# Nanobody variants against a CheW-like domain-containing protein

The target is a CheW-like domain-containing protein from Nitrospirota.

Target sequence: MSLRGRQNSTTRPLQTASFLVVRVGLSYLALPATGVRGVLTSEEAGHEQTVTEAGSVYRQVDLARQLSIVADLSGPEMRTVLYSTGRSQGAMAVEQVVGLIDVEPNECLPLPAQFRGDERNWFGGMMLYQDQLVLILNPSWALGELSSAEAAPRGQVEQSMRATPVTLGESC

Starting nanobody, numbered sequentially rather than by an antibody scheme: EVQLVESGGGLVQPGRSLTLSCAASGFTFSNYIMGWYRQAPGKQRELVAAILFSVTRYADSVKGRFTISRDNAKNSIYLQMNSLRPEDTALYYCAAKDPRRNVDYWGQGTQVTVSS

Backbone model:
Amino acid sequence: MSLRGRQNSTTRPLQTASFLVVRVGLSYLALPATGVRGVLTSEEAGHEQTVTEAGSVYRQVDLARQLSIVADLSGPEMRTVLYSTGRSQGAMAVEQVVGLIDVEPNECLPLPAQFRGDERNWFGGMMLYQDQLVLILNPSWALGELSSAEAAPRGQVEQSMRATPVTLGESC
Amino acid sequence: EVQLVESGGGLVQPGRSLTLSCAASGFTFSNYIMGWYRQAPGKQRELVAAILFSVTRYADSVKGRFTISRDNAKNSIYLQMNSLRPEDTALYYCAAKDPRRNVDYWGQGTQVTVSS
Repeated sequence: MSLRGRQNSTTRPLQTASFLVVRVGLSYLALPATGVRGVLTSEEAGHEQTVTEAGSVYRQVDLARQLSIVADLSGPEMRTVLYSTGRSQGAMAVEQVVGLIDVEPNECLPLPAQFRGDERNWFGGMMLYQDQLVLILNPSWALGELSSAEAAPRGQVEQSMRATPVTLGESC
Repeated sequence: EVQLVESGGGLVQPGRSLTLSCAASGFTFSNYIMGWYRQAPGKQRELVAAILFSVTRYADSVKGRFTISRDNAKNSIYLQMNSLRPEDTALYYCAAKDPRRNVDYWGQGTQVTVSS
């Protein structure tokens, strides 16, 4: 009986958190990898309001409109990210999938001081990736699970990222 | 029961190529973050490459030389290692992260030795 493979890892907490980093307009966003269910080209995702993948149905989410970000989703790097929180699921179009990263909890930064009210539900923190400031998206907000989430005020996300120093702190 | 079985390691000269394979069983791995890690004697285990669906990540030391890929039909991932260097010598592990259950699975490793 081989115990290797089966015995190397069982039920241990992840030591780092994994994120999918995406770009929408001028903004870099991170999606917790726990909910990523697919990364499709526009041809694979199709034109309908829902995307079906592996027997699951994902409704289109206009993330750019929800964040009030000007975005161009016609480029060849456009991707549709299929995402599930377990309670709901959706398909989010982004201008680019930039990378997959692992982050230790102490590498998260607090949200900028410009974020005071409801927008603190839009994001769970910030991080640095390749010298870019990246906002960690709250998937429950993005998928409409938190109350009637209104679109971000115009320019709020982009303005907050420009006003925030690249090196704020070392943890969230 | 989850199993990850690596293969394809061996002794090679610098500048040559190897392909590592990892066959997974006991789970449908399409939603897992699959990866290759390596550990040289006396050093800590480090990430070499990871893949989630079509999205990849590489350690800086291997970027441009190594390529991770996956074949969902065969429940397998691969690591194409080109332009091998002596510092690539290590025990290479296949790993699977199940982000829904916060569980890591590891194979037993395959040795890669790059030497003249």

All structures and outcomes here are computed predictions, not measurements, and real binding may differ.

## CDR2 and the far end of CDR3

Step 1 changes binder Arg57 to Thr in CDR2 and Asp104 to Ser in CDR3, a pair predicted to be highly advantageous. Arg57 lies against target Leu100 and Ile101, whereas the shorter Thr57 hydrogen bonds to the backbone of Leu100, in a strand. Asp104 only grazes target Thr10 and Leu14, and Ser104 has no lasting contact. The binder shifts, bringing its Pro99 against target Ala33. A small hydroxyl side chain may suit the strand's backbone better than a long charged one, but the two substitutions cannot be credited separately. Both enter the parent sequence, the best design so far and the basis for the next step.

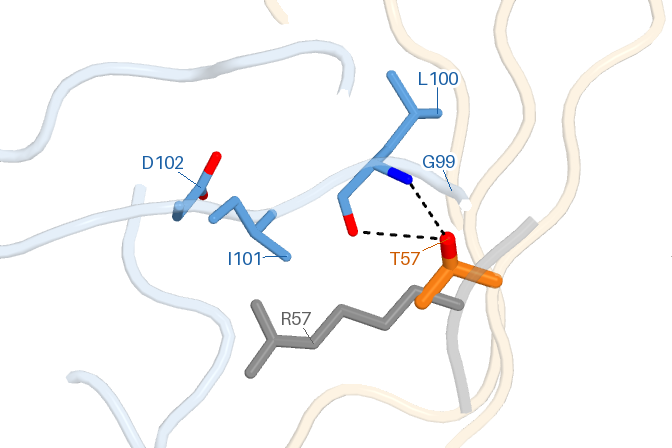
Binder Arg57 to Thr beside target Gly99, Leu100, Ile101 and Asp102, with the old side chain in gray, the new one in orange and target residues in blue. The close-ups each come from a single predicted structure, whose polar contacts are dashed; the text goes by what most predictions agree on, which may be fewer bonds.

Step 2 combines Phe53 to Pro in CDR2 with Ser104 to Leu, and the result is predicted to be severely damaging. In the parent, the Phe53 ring covers target Val36, Arg37 and Gly38, while Ser104 has no regular partner. The variant cannot be placed reliably on the target, so its contacts are unknown. Loss of the ring is a plausible cause, though this pair alone cannot establish it. Neither substitution is kept.

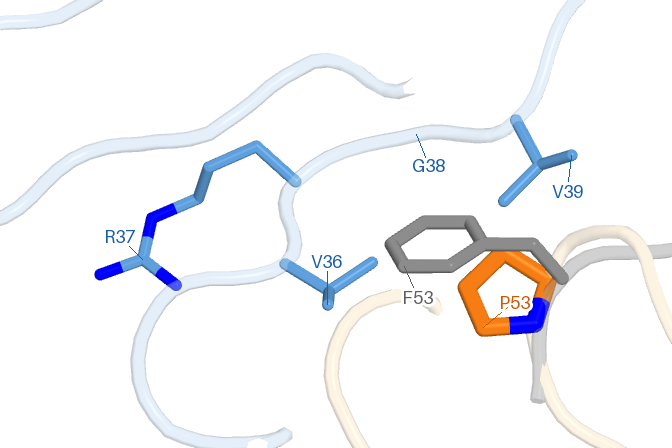
Binder Phe53 to Pro, overlaid on the parent's pose, with target Val36, Arg37, Gly38 and Val39.

Step 3 makes Phe53 to Pro by itself. This too is predicted to be severely damaging, again without a dependable binding position, so Leu104 is not needed for such a loss. Target Gly38 has no side chain and probably leaves room for a flat ring to lie close to the strand. Proline cannot cover the same surface, and its restricted backbone may also distort CDR2. Phe53 stays.

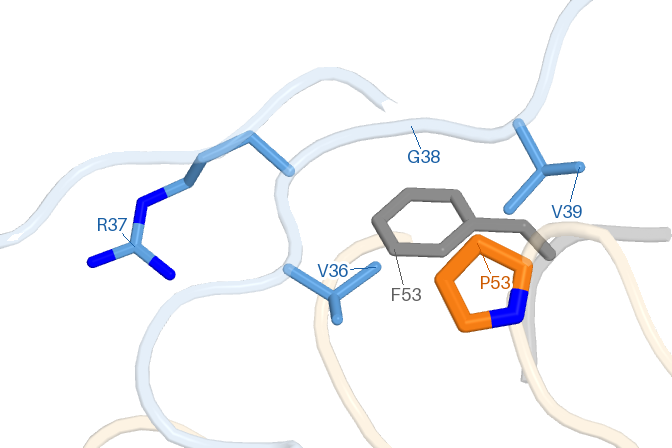
The single substitution Phe53 to Pro, laid onto the parent's pose beside target Val36 through Val39.

In step 4, binder Val103 to Met in CDR3 is predicted to be advantageous. Valine makes no consistent contact, but the longer, flexible methionine reaches Thr11 and Arg12 in a strand near the target's N terminus. Nearby, binder Ser104 gains a hydrogen bond to the Arg12 backbone, and framework Trp106 pairs its backbone with that of target Thr10. Binder Thr57 also settles against target Leu100, while binder Lys97 gives up hydrogen bonds to target Thr16 and Ser18. Methionine's reach may help align the end of CDR3 along the target strand. Met103 joins the parent sequence.

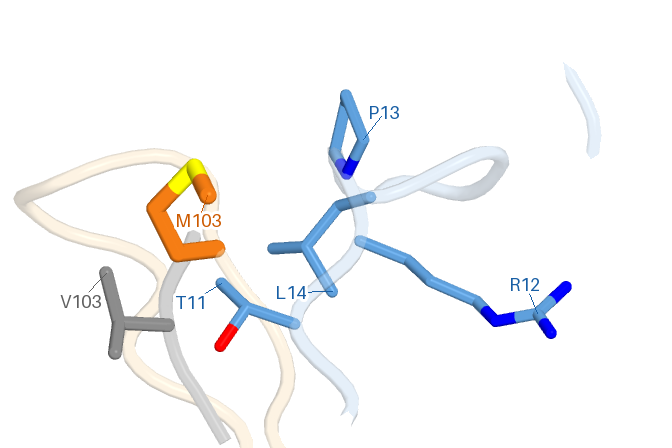
Binder Val103 to Met with target Thr11, Arg12, Pro13 and Leu14.

## CDR2 and the base of CDR3

Step 5 pairs Phe53 to Pro with Lys97 to Tyr in CDR3, and the prediction is that this is damaging. In the parent, Phe53 covers target Val36 through Gly38, and Lys97 rests on target Leu14 while forming a salt bridge with target Asp102. The variant docks differently, with Pro53 on target Leu26 and Tyr97 on target Pro112 and Gln114. The penalty is smaller than for Pro53 alone, but these contacts belong to another site and do not suggest that tyrosine repairs the original interface. The parent sequence is unchanged.

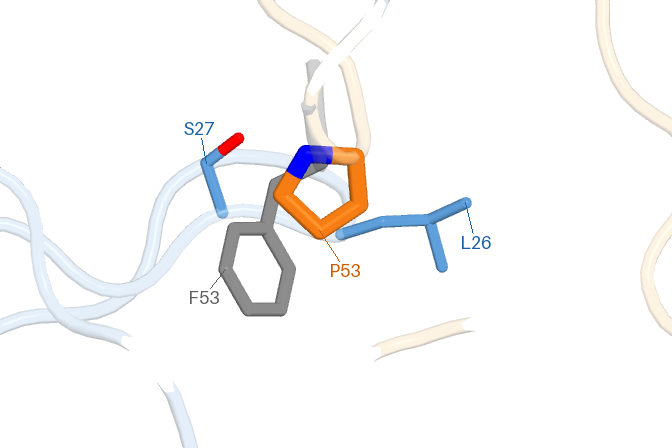
Binder Phe53 to Pro near target Leu26 and Ser27, with the parent laid onto the variant's pose.

Leu52 to Val, the CDR2 substitution of step 6, is predicted to be strongly damaging. Binder Leu52 touches both target Val36 and target Leu100, and with valine no convincing complex emerges. Valine is still hydrophobic, but it is one carbon shorter and branches next to the backbone, so it may be unable to span the two partners. Leu52 is retained.

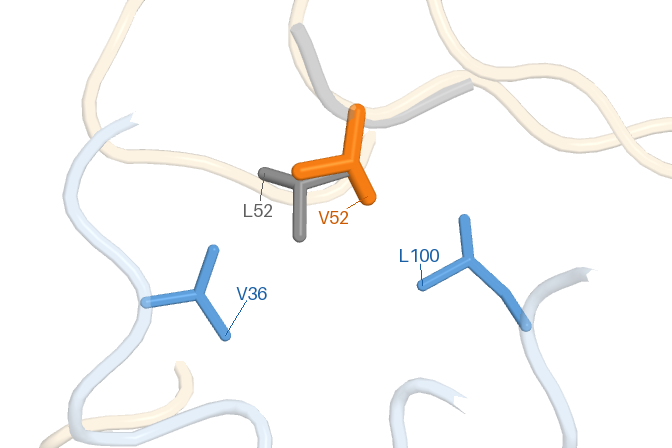
Binder Leu52 to Val, superimposed on the parent's pose, with target Val36 and Leu100.

Step 7 changes Asp98 to Ile in CDR3 and is predicted to be advantageous. Both side chains merely brush target Leu14. Elsewhere, packing is lost between binder Thr57 and target Leu100, and between binder Arg100 and target Thr34, so the contacts do not explain the gain. Removing a charge or changing the loop's preferred shape might contribute. Ile98 is carried forward.

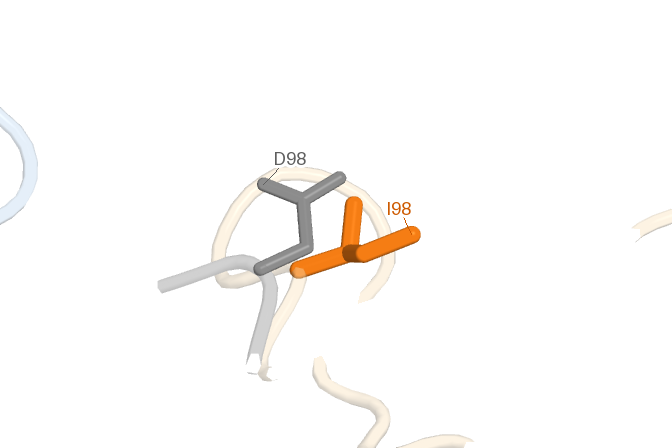
Binder Asp98 to Ile, with no target residue near enough to be drawn.

For step 8, Lys97 to Tyr is made alone, with a predicted effect that is severely damaging. Lysine offers a hydrocarbon stem to target Leu14 and a positive tip to target Asp102. The tyrosine variant has no trustworthy placement. Its ring could in principle pack against a leucine, but it is bulkier and cannot supply the salt bridge. The parent keeps Lys97.

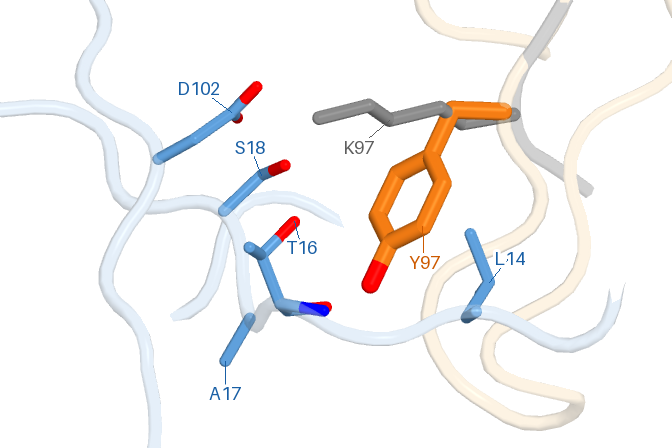
Binder Lys97 to Tyr, laid onto the parent's pose, with target Leu14, Thr16, Ala17, Ser18 and Asp102.

Step 9 tries Lys97 to Gln, which is also predicted to be severely damaging. Again the binder's position is too uncertain to assign contacts. Glutamine is flexible and unbranched near the backbone, so aromatic bulk cannot account for both results. Neither replacement is positively charged, which points to the salt bridge with target Asp102 as a likely reason to prefer lysine. The substitution is dropped.

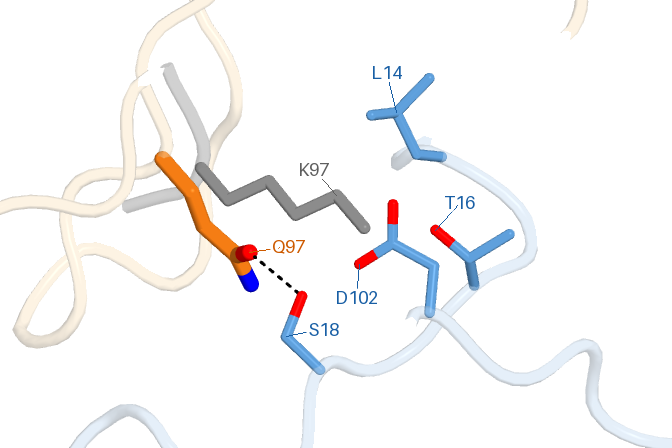
Binder Lys97 to Gln among target Leu14, Thr16, Ser18 and Asp102.

## The target's N-terminal strand and its hydrophobic patch

In step 10, Asn102 to Tyr in the binder's CDR3 is predicted to be highly damaging. Asn102 shares a main-chain hydrogen bond with target Leu14, whereas Tyr102 instead lies against target Thr16 and Ala17. Although tyrosine has the same backbone atoms, accommodating its ring may pull the loop out of line, and the new packing apparently does not compensate. Asn102 remains.

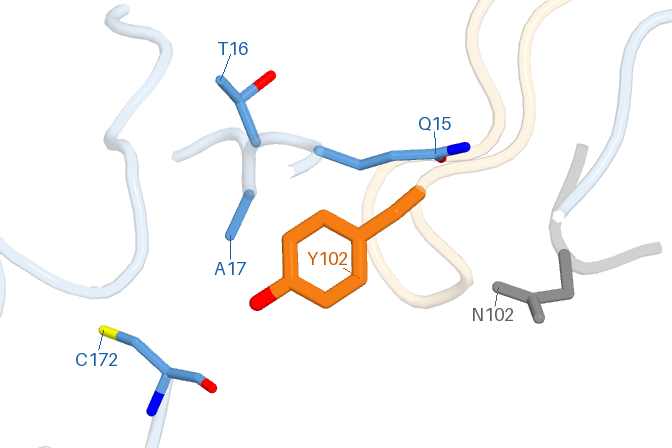
Binder Asn102 to Tyr with target Gln15, Thr16, Ala17 and Cys172, the parent overlaid on the variant's pose.

Step 11 brings together Lys97 to Asn and Ser104 to Gln. The combination is predicted to be damaging. Asn97 still touches target Leu14 but has no salt bridge to target Asp102. Gln104 keeps the main-chain bond with target Arg12 but lacks the additional bond that serine's hydroxyl makes to that backbone. Binder Leu4 also loses a hydrogen bond to target Ser9, and binder Trp106 its packing on Arg12. Either substitution could be responsible, and the contacts do not show why this pair costs less than Gln97 alone. Neither is adopted.

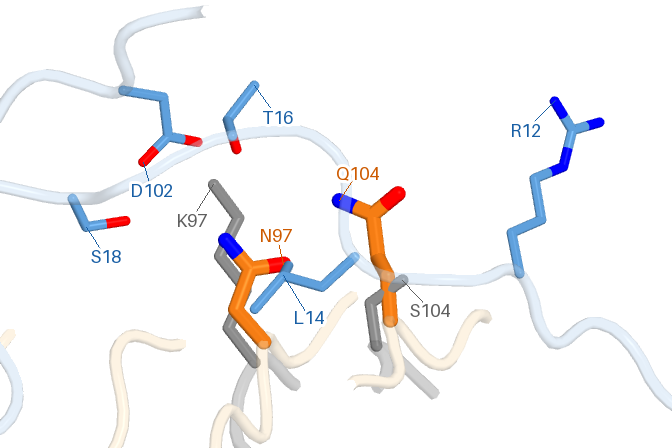
Binder Ser104 to Gln and Lys97 to Asn, with target Arg12, Leu14, Thr16, Ser18 and Asp102.

Step 12 changes Val55 to Leu in CDR2, and the prediction is strongly damaging. Binder Val55 nestles among target Leu20, Val39, Val97, Gly99 and Leu100, a largely hydrophobic patch formed by strands. No reliable arrangement is found for the leucine variant. Valine probably fills the available space already, leaving little room for an extra carbon and a different branch point. The parent sequence keeps Val55.

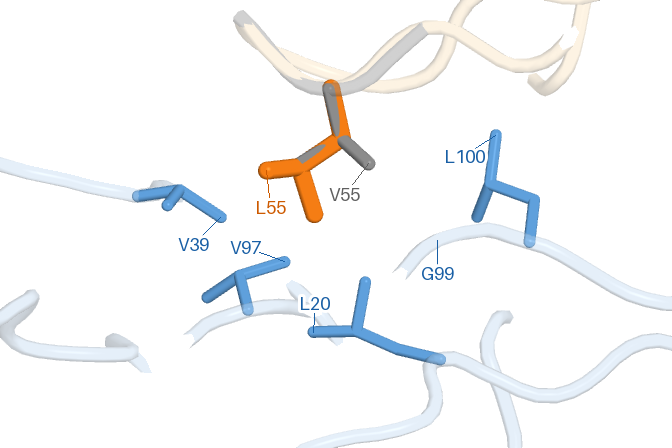
Binder Val55 to Leu, placed on the parent's pose, with target Leu20, Val39, Val97, Gly99 and Leu100.

Leu52 to Asn and Ser104 to Asp make up step 13, which is predicted to be severely damaging. The parent has Leu52 against target Val36 and Leu100, and Ser104 bonded to the backbone of target Arg12, while the variant yields no credible complex. Asparagine would put a polar amide between nonpolar partners, and charged aspartate cannot donate a side-chain hydrogen bond as serine can. Their shares of the loss are unresolved, and both are discarded.

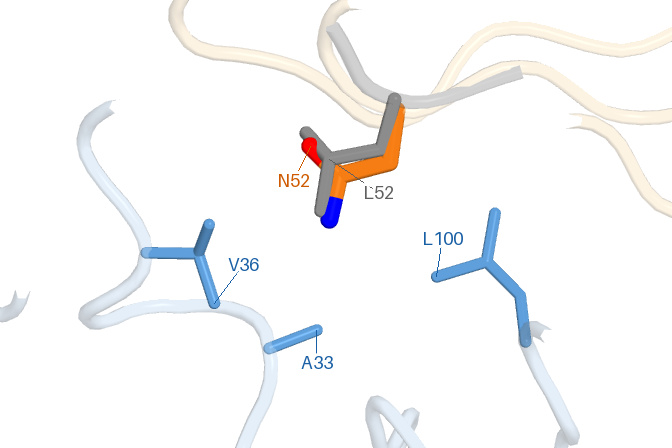
Binder Leu52 to Asn, overlaid on the parent's pose, beside target Ala33, Val36 and Leu100.

Step 14, Met103 to Phe, is predicted to be highly damaging. In the current parent, Met103 leans on target Arg12. Phenylalanine makes only glancing contact with target Ser9 and Arg12, and the hydrogen bond from the binder's Leu4 backbone to Ser9 disappears. Hydrophobicity alone seems insufficient here, perhaps because a rigid ring cannot follow the strand as a flexible chain can. Met103 stays in place.

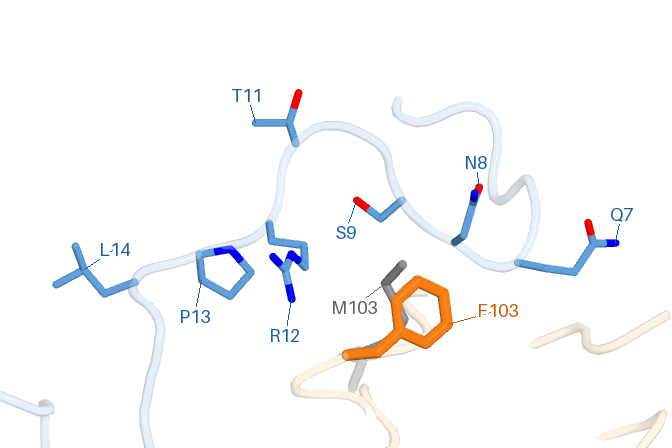
Binder Met103 to Phe with target Gln7, Asn8, Ser9 and Thr11 through Leu14.

## CDR3 between the target's helix and strand

Step 15 changes two CDR3 neighbors, Pro99 to Leu and Arg100 to Gln. Together they are predicted to be advantageous. Pro99 contacts target Thr34, while Leu99 covers both Ala33 and Thr34 in that helical segment. Arg100 has no persistent partner, and Gln100 only skims Thr34. Further along, binder Met103 adds packing against target Thr11 and Pro13. Leucine's larger nonpolar surface, a freer backbone or the removal of a positive charge could each help, and the pair does not distinguish among them. Both substitutions pass into the parent sequence.

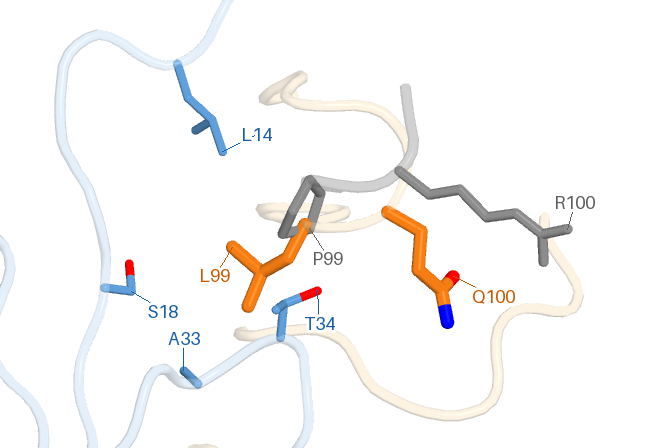
Binder Pro99 to Leu and Arg100 to Gln, with target Leu14, Ser18, Ala33 and Thr34.

In step 16, Ser104 to Trp is predicted to be damaging. Serine bonds to the backbone of target Arg12 through both its main chain and its hydroxyl, whereas tryptophan has only faint contact with target Arg6, Thr16 and Asp102. The binder shifts, and its Lys97 and Asn102 both leave target Leu14. Lys97 gains hydrogen bonds to target Thr16 and Ser18, and Asn102 gains one to the Thr16 backbone. Framework Arg45 also moves away from the like charge of target Arg12. These gains apparently do not offset the disrupted backbone pairing, and Ser104 is kept.

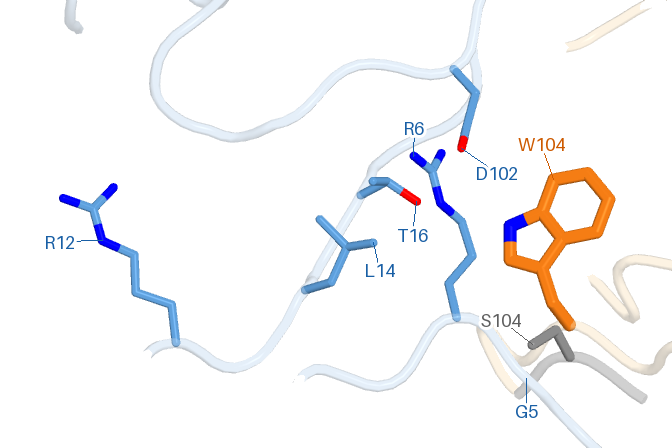
Binder Ser104 to Trp with target Gly5, Arg6, Arg12, Leu14, Thr16 and Asp102.

Step 17 makes Met103 to Trp, a substitution predicted to be severely damaging. Methionine lies along target Thr11, Arg12 and Pro13, but tryptophan hardly reaches Pro13. In the shifted complex, binder Ile33 meets target Ala33, and binder Tyr37 contacts target Leu14 and hydrogen bonds to target Asp102. Meanwhile, binder Ser54 loses its bond to the backbone of target Val39, and binder Lys97 and Leu99 come off target Leu14 and Ala33, respectively. As with phenylalanine, a bulky ring seems to fit poorly here, with effects extending to CDR2. The parent sequence stands.

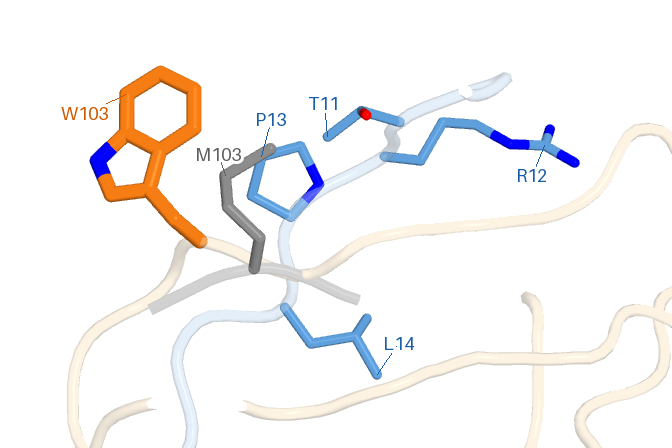
Binder Met103 to Trp alongside target Thr11, Arg12, Pro13 and Leu14.

## The whole interface

The best design of the series is the one from step 15. It differs from the start by Arg57 to Thr, Asp98 to Ile, Pro99 to Leu, Arg100 to Gln, Val103 to Met and Asp104 to Ser. This set is predicted to be highly advantageous overall, and the interface is modelled with confidence.

Final sequence: EVQLVESGGGLVQPGRSLTLSCAASGFTFSNYIMGWYRQAPGKQRELVAAILFSVTTYADSVKGRFTISRDNAKNSIYLQMNSLRPEDTALYYCAAKILQRNMSYWGQGTQVTVSS

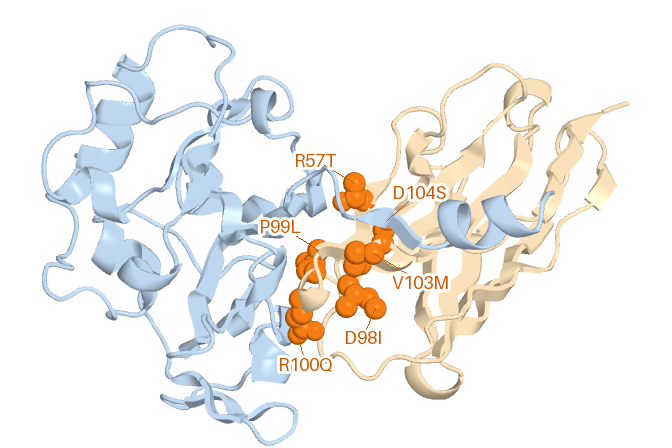
The whole final complex, with the target in pale blue, the binder in pale orange and side chains that differ from the start as orange spheres.

In CDR2, the predictions favor closely fitted hydrophobic side chains: Leu52 spanning target Val36 and Leu100, the Phe53 ring over target Val36 through Gly38, and compact Val55 in the patch around target Leu20, Val39 and Val97. Small polar residues flank them and bond to the target's backbone, Ser54 at Val39 and Thr57 at Leu100, as does Asn31 of CDR1 at Thr34 and Val36.

In CDR3, they favor a positive Lys97 that reaches target Asp102 while resting on Leu14, and a long, flexible Met103 along target Thr11 through Pro13. Binder Asn102, Ser104 and framework Trp106 pair their backbones with target Leu14, Arg12 and Thr10, respectively, with small, uncharged polar side chains preferred at 102 and 104. Leu99 against the target helix is favored together with Gln100, and Ile98 is favored without a clear explanation from contacts.

The predictions argue against shortening binder position 52, placing proline at 53, enlarging 55, removing the charge at 97, or putting aromatic rings at 102, 103 or 104. On this target, new contacts are not expected to pay off when they displace the CDR2 fit or the backbone pairing of CDR3.